An arginine with a tyrosine close by marks one loop of a bacterial plasmid stabilization system protein, the target here. Its side chain offers a partner a positive charge, hydrogen-bond donors and a flat face to lie against.

The target sequence is: MLEIKEVIVSQFAEDDLNEIVGYYLSLSQNYVENIISEFEINVMSLQQYPKRGRVIPELERQGISQYRELIQGYYRIVYEISEDTVIVHTIIDGRRNFEDIIISKLSRYYGNKI

The starting minibinder, 75 residues long, is: MKKLTLEEIEELIKNKLPYYKDGEPASLVEDNFGNIGIKYASDPDKIIMMVDQDPDAISAYDPKKDEWVKILEDN

Computed backbone of the complex, before any changes:
Amino acid sequence: MLEIKEVIVSQFAEDDLNEIVGYYLSLSQNYVENIISEFEINVMSLQQYPKRGRVIPELERQGISQYRELIQGYYRIVYEISEDTVIVHTIIDGRRNFEDIIISKLSRYYGNKI
Amino acid sequence: MKKLTLEEIEELIKNKLPYYKDGEPASLVEDNFGNIGIKYASDPDKIIMMVDQDPDAISAYDPKKDEWVKILEDN
Repeated sequence: MLEIKEVIVSQFAEDDLNEIVGYYLSLSQNYVENIISEFEINVMSLQQYPKRGRVIPELERQGISQYRELIQGYYRIVYEISEDTVIVHTIIDGRRNFEDIIISKLSRYYGNKI
Repeated sequence: MKKLTLEEIEELIKNKLPYYKDGEPASLVEDNFGNIGIKYASDPDKIIMMVDQDPDAISAYDPKKDEWVKILEDN
């Protein structure tokens, strides 16, 4: 069993969460509070259950298997296990063109790492 | 593969994953988005989304082994 010492939320993922919060804040404060609380619970669980997210199928079909996802409502929380550290990279609305969006976001954030 | 009911999924999990056999009370729940998770009585505020229904397989996460297990395959 992997012993995860640290779960890091990248600045890109924080920005994504803030964008989601900002969009819904004027519509429902309760909905926003639930989004934030559920996000924190899901992310913190990765310290004990680092592989609870499946390998992202759209990327795995392309031979890319280092990225995993948690599902939160319609959102897909993209993360990676790097040695003893979990890195949450981005949060994407899974109802959109997810495959195009995730490839674009990861390429932009980290260069040609995809 | 046809979509299974929550009861059918629970029966598969009982046969393939030991979480019901280890004496920790748990239940399957479905959220408003159709995601199926496990709620443990020991931590009732935490729901871990645990089940994935693909066209050719159904998989569930085993938190004791930290791994995904296919609980039903079409082929």

All structures and binding outcomes here are computed predictions, and none is measured. Each mutant alters the binder and is compared with the current lead, initially the starting design.

It would seem that Glu10 to Ala with Pro55 to Asp leaves predicted affinity lower. Neither original residue, in the first helix and a loop respectively, keeps steady contact with the target, and the mutant cannot be placed reliably. The contacts do not explain the loss.

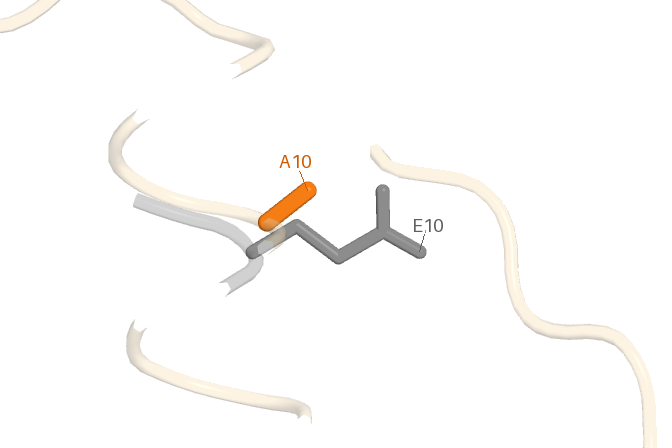
Glu10 to Ala, with the old side chain gray and the new one orange; target residues, blue in close-ups, are too distant to appear. In every panel, a dashed line is a polar contact in that particular model; the discussion ignores those that don't recur across predictions.

Ile48 to Tyr with Trp68 to Ala is calculated to hurt binding. The binder's loop residue Ile48 rests against target Tyr49 and Arg52, while Trp68, on strand 5, covers target Arg52, Gly53 and Arg54 and hydrogen-bonds to the backbone of Lys51 and Arg52. No dependable complex emerges, and either added bulk or the missing indole could be responsible.

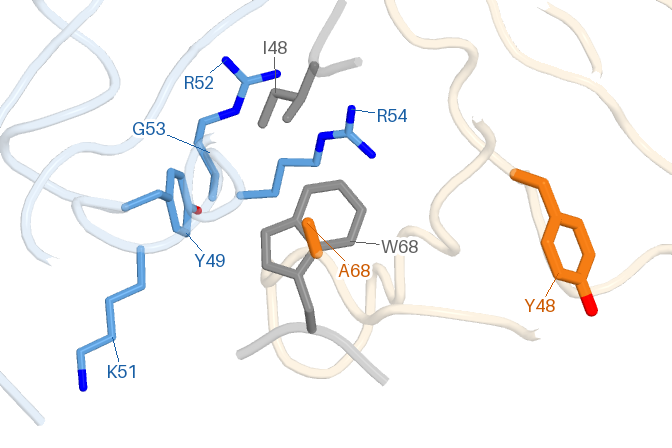
Ile48 to Tyr and Trp68 to Ala, beside target Tyr49, Arg52 and Arg54.

Given Phe33 to Asp and Asn35 to Lys, predicted binding drops. Phe33 lies in a binder loop against target Gly73 and Tyr74, and Asn35, on strand 2, grazes target Ile71 and Gly73. Charged groups may suit this uncharged patch poorly, though the mutant's own contacts are uncertain.

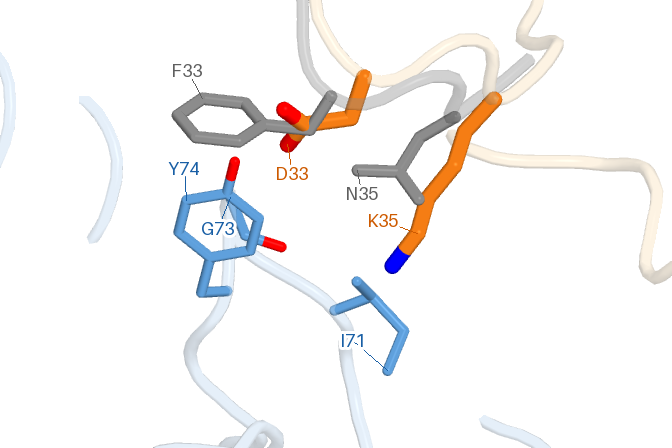
Phe33 to Asp and Asn35 to Lys, near target Ile71, Gly73 and Tyr74.

The modelled grip of the Lys46 to Gln mutant neither tightens nor loosens appreciably. The loop lysine only brushes target Ile41, Ser45 and Tyr49, and glutamine still brushes the latter two, so the charge appears to matter little. The lead is unchanged.

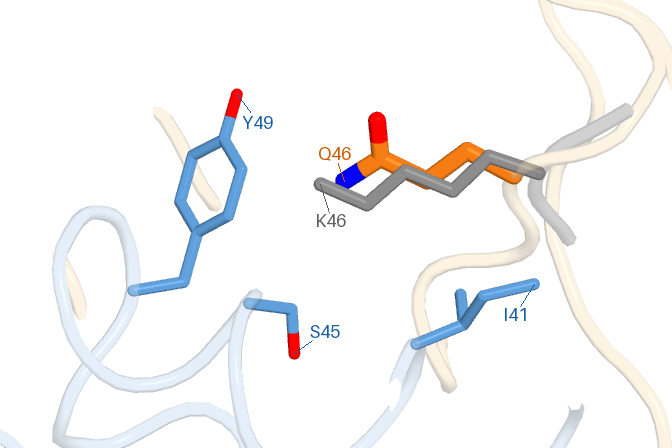
Lys46 to Gln, with target Ile41, Ser45 and Tyr49.

The binder with Phe33 to His and Asp66 to Leu is expected to bind less avidly than the current lead. Asp66, on strand 5, meets target Pro50 and Lys51 and hydrogen-bonds to the Lys51 backbone, which a leucine side chain cannot do. Histidine offers target Gly73 and Tyr74 a more polar ring. Either change could explain why the mutant docks ambiguously.

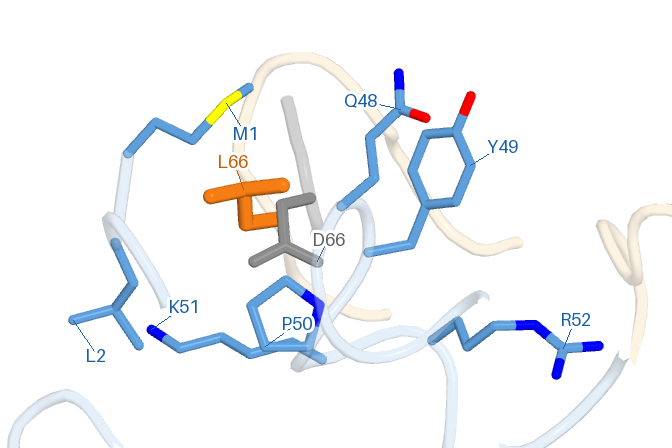
Asp66 to Leu, near target Pro50 and Lys51.

Met49 to Tyr with Tyr61 to Leu appears to lower computed affinity. The binder's Tyr61, on strand 4, spans target Tyr49, Lys51 and Arg52, whereas Met49, on strand 3, skims target Arg52 and Ile71. The mutant has no settled position, perhaps because one ring is lost from a broad contact or another is added where room is short.

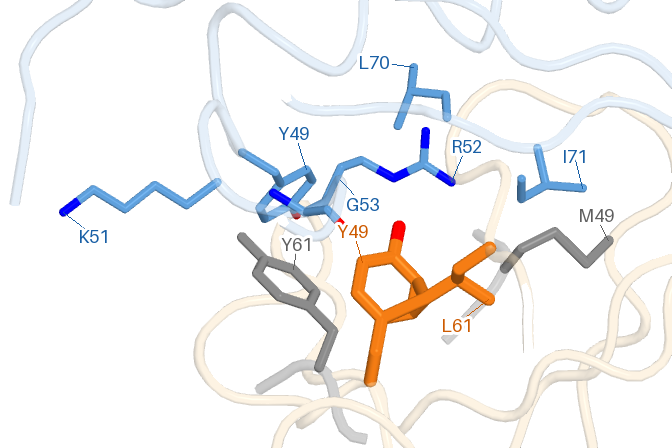
Met49 to Tyr and Tyr61 to Leu, with target Tyr49, Arg52 and Ile71.

When modelled, Asp54 to Lys with Trp68 to Ser hurts binding. The binder's Asp54, on strand 3, forms a salt bridge with target Arg54. Lysine would bring like charges together, and serine would remove the ring covering that same arginine. The resulting complex is poorly defined, and the two effects cannot be separated.

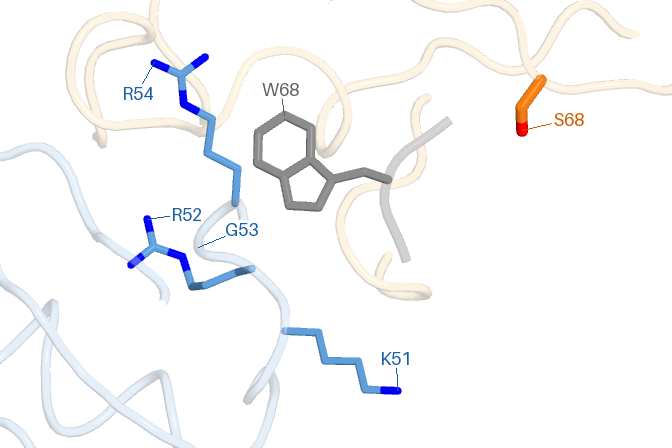
Trp68 to Ser, beside target Lys51 through Arg54.

With Trp68 to Glu alone, predicted binding falls. The indole's packing and backbone hydrogen bonding along target Lys51 through Arg54 give way to no reliable arrangement. Although this stretch is basic, a complementary charge apparently cannot replace the large, flat ring.

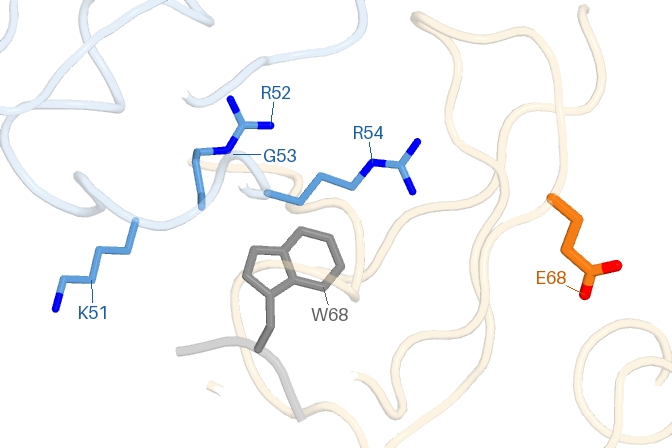
Trp68 to Glu, beside target Lys51 through Arg54.

The computed grip of the Asp52 to Gln mutant stays about the same. This strand 3 position loses its salt bridge to target Arg54 but still leans on that residue, suggesting that the ion pair is dispensable. The change is not kept.

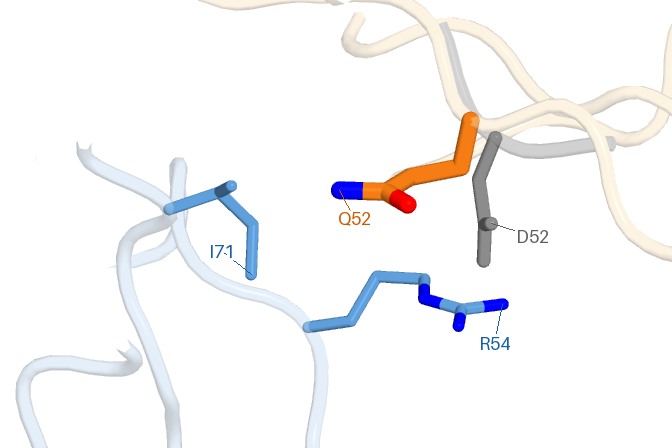
Asp52 to Gln, with target Arg54 and Ile71.

With Lys14 to Glu and Asp52 to Tyr, the binder is predicted to bind more avidly than the current lead, and both changes carry forward. In place of the salt bridge, tyrosine lies against target Arg54 and Ile71 and hydrogen-bonds to Glu69. Meanwhile binder Tyr61 leaves target Lys51, and binder Pro63 leaves target Tyr49. The ring's wider reach is a plausible cause, since helical position 14 has no steady contact before or after, but neither change is tested alone.

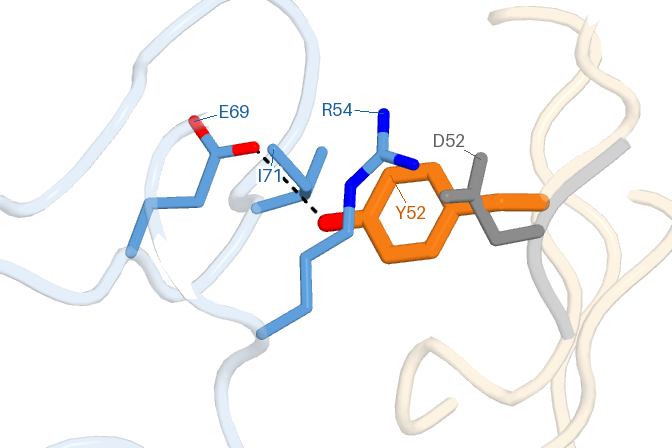
Asp52 to Tyr, with target Arg54, Glu69 and Ile71.

It would seem that Asp54 to Met with Asp66 to Ile leaves predicted affinity far lower. In the lead, these aspartates pair with target Arg54 and hydrogen-bond to the target's Lys51 backbone, respectively. Nonpolar side chains can reproduce neither interaction, which may be why no clear binding mode remains.

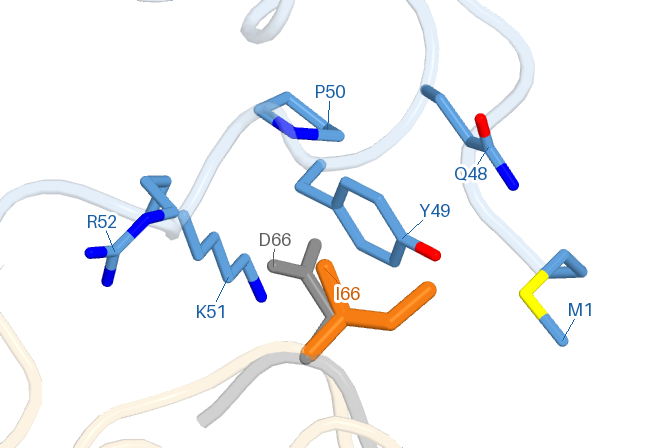
Asp66 to Ile, near target Tyr49, Pro50 and Lys51.

Asp54 to His with Asp66 to Leu is calculated to hurt binding severely. The same salt bridge and backbone bond are at stake, and the mutant's placement is doubtful. Histidine is polar but lacks the negative charge that complements target Arg54.

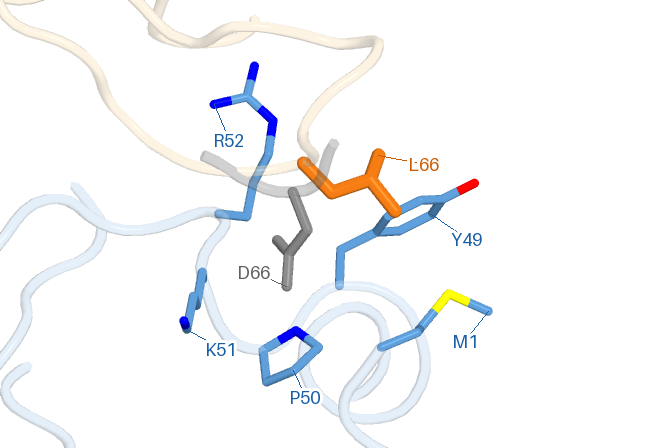
Asp66 to Leu, near target Tyr49, Pro50 and Lys51.

Given Phe33 to Met and Asp54 to Leu, modelled binding drops steeply. A flexible chain replaces the ring facing target Gly73 and Tyr74, and target Arg54 loses its charged partner. No convincing complex results, suggesting that hydrophobicity alone is insufficient at one or both positions.

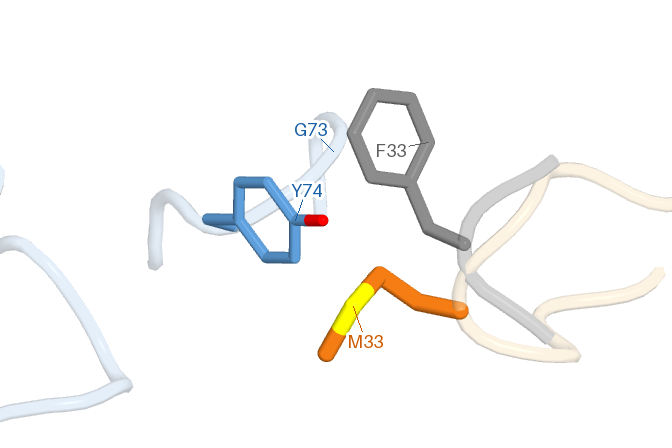
Phe33 to Met, with target Gly73 and Tyr74.

With Asp43 to Lys and Lys46 to Gln, the predicted grip tightens, and this mutant becomes the current lead. Binder loop position 43 has no steady contact in either form, and position 46 rests on target Ile41 in both, so the contacts leave the gain unexplained. The earlier neutrality of Lys46 to Gln hints at a role for Lys43, but that comparison involves a different lead.

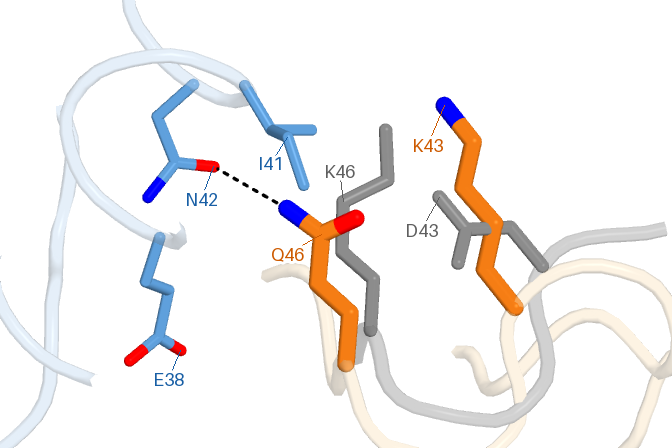
Asp43 to Lys and Lys46 to Gln, near target Glu38, Ile41 and Asn42.

The binder with Tyr52 to Glu and Asp66 to Gln is expected to bind far less avidly than the current lead. Its Tyr52 had covered target Arg54, while Asp66 had hydrogen-bonded to the backbone of target Lys51 and Arg52. The mutant's orientation is unresolved. Losing the ring may be costly, as may putting a longer, neutral amide in place of a compact carboxylate.

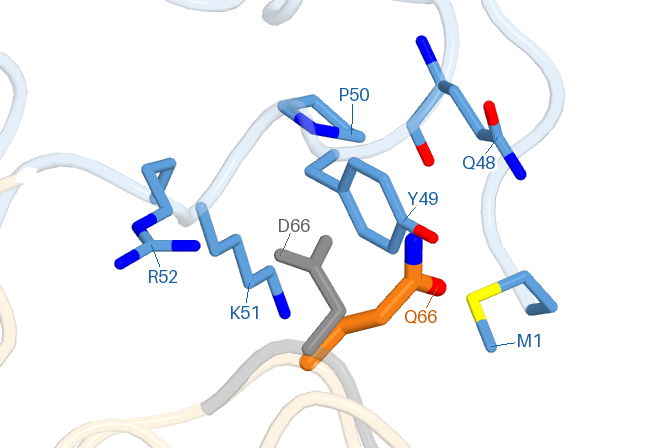
Asp66 to Gln, near target Tyr49, Lys51 and Arg52.

Gln46 to Asn appears to raise computed affinity, and it is kept. Shorter by one methylene, asparagine retains contact with target Ile41 and also meets Glu38, hydrogen-bonding to its backbone. The binder loop seems to reseat: Lys43 now touches and hydrogen-bonds to target Tyr49, and Pro44 reaches target Ile41. These gains apparently outweigh the loss of binder Met49's backbone bond to target Arg52 and its contact with Ile71, and of binder Asp66's contact with target Tyr49.

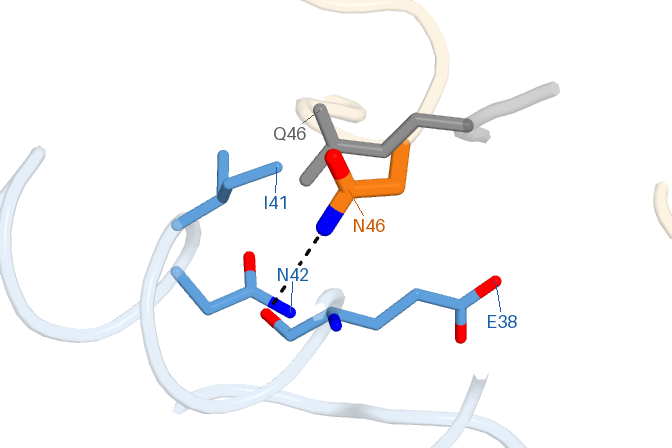
Gln46 to Asn, with target Glu38, Ile41 and Asn42.

When modelled, Asn35 to Met greatly hurts binding. In the current lead, Asn35 hydrogen-bonds to the backbone of target Gly73, whereas methionine settles against target Ile71. Binder Asn46 also loses its bond to target Glu38, and binder Lys43 and Pro44 lose their packing on target Tyr49 and Ile41. The small amide may therefore help align a wider part of the interface.

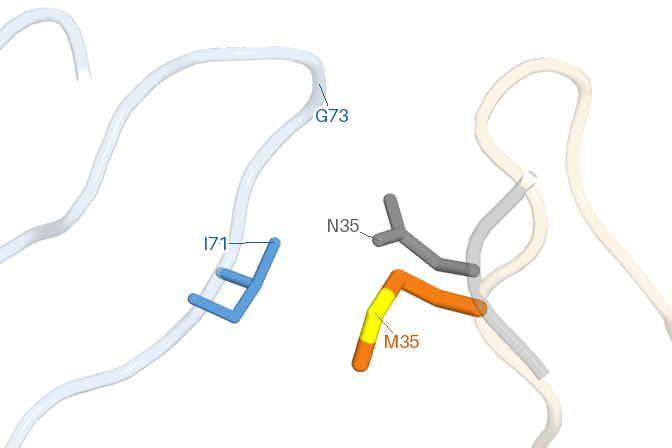
Asn35 to Met, with target Ile71 and Gly73.

The best design overall carries Lys14 to Glu, Asp43 to Lys, Lys46 to Asn and Asp52 to Tyr. It is predicted to bind far better than the starting design, through a confidently modelled interface.

Its sequence is: MKKLTLEEIEELIENKLPYYKDGEPASLVEDNFGNIGIKYASKPDNIIMMVYQDPDAISAYDPKKDEWVKILEDN

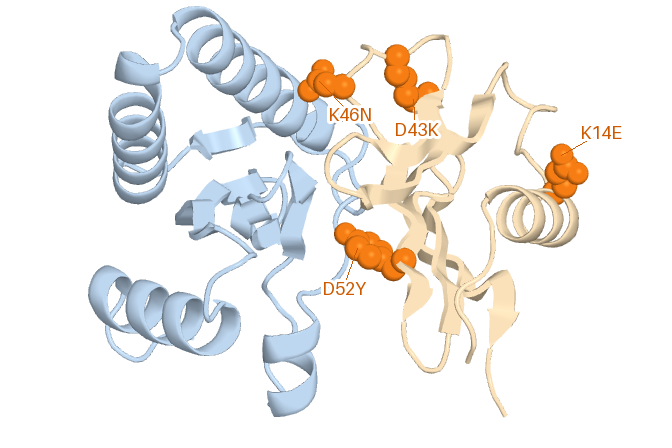
The final complex, with the target pale blue, the binder pale orange and side chains differing from the start as orange spheres.

The predictions favor a binder that covers the target loop from Tyr49 to Arg54 with aromatic rings, here binder Tyr52, Tyr61 and Trp68, and secures it with aspartates: Asp54 for the charge of target Arg54 and Asp66 for the backbone of target Lys51. Among these, only Trp68 is tested alone, so the case for the others rests on paired changes. On the flanks, they favor binder Phe33 against target Gly73 and Tyr74, and short amides at binder positions 35 and 46 that reach the backbone of target Gly73 and Glu38, with binder Lys43 beside target Tyr49. They weigh against trading the rings for small or charged groups, and against putting hydrophobic side chains where a polar group makes a precisely placed bond.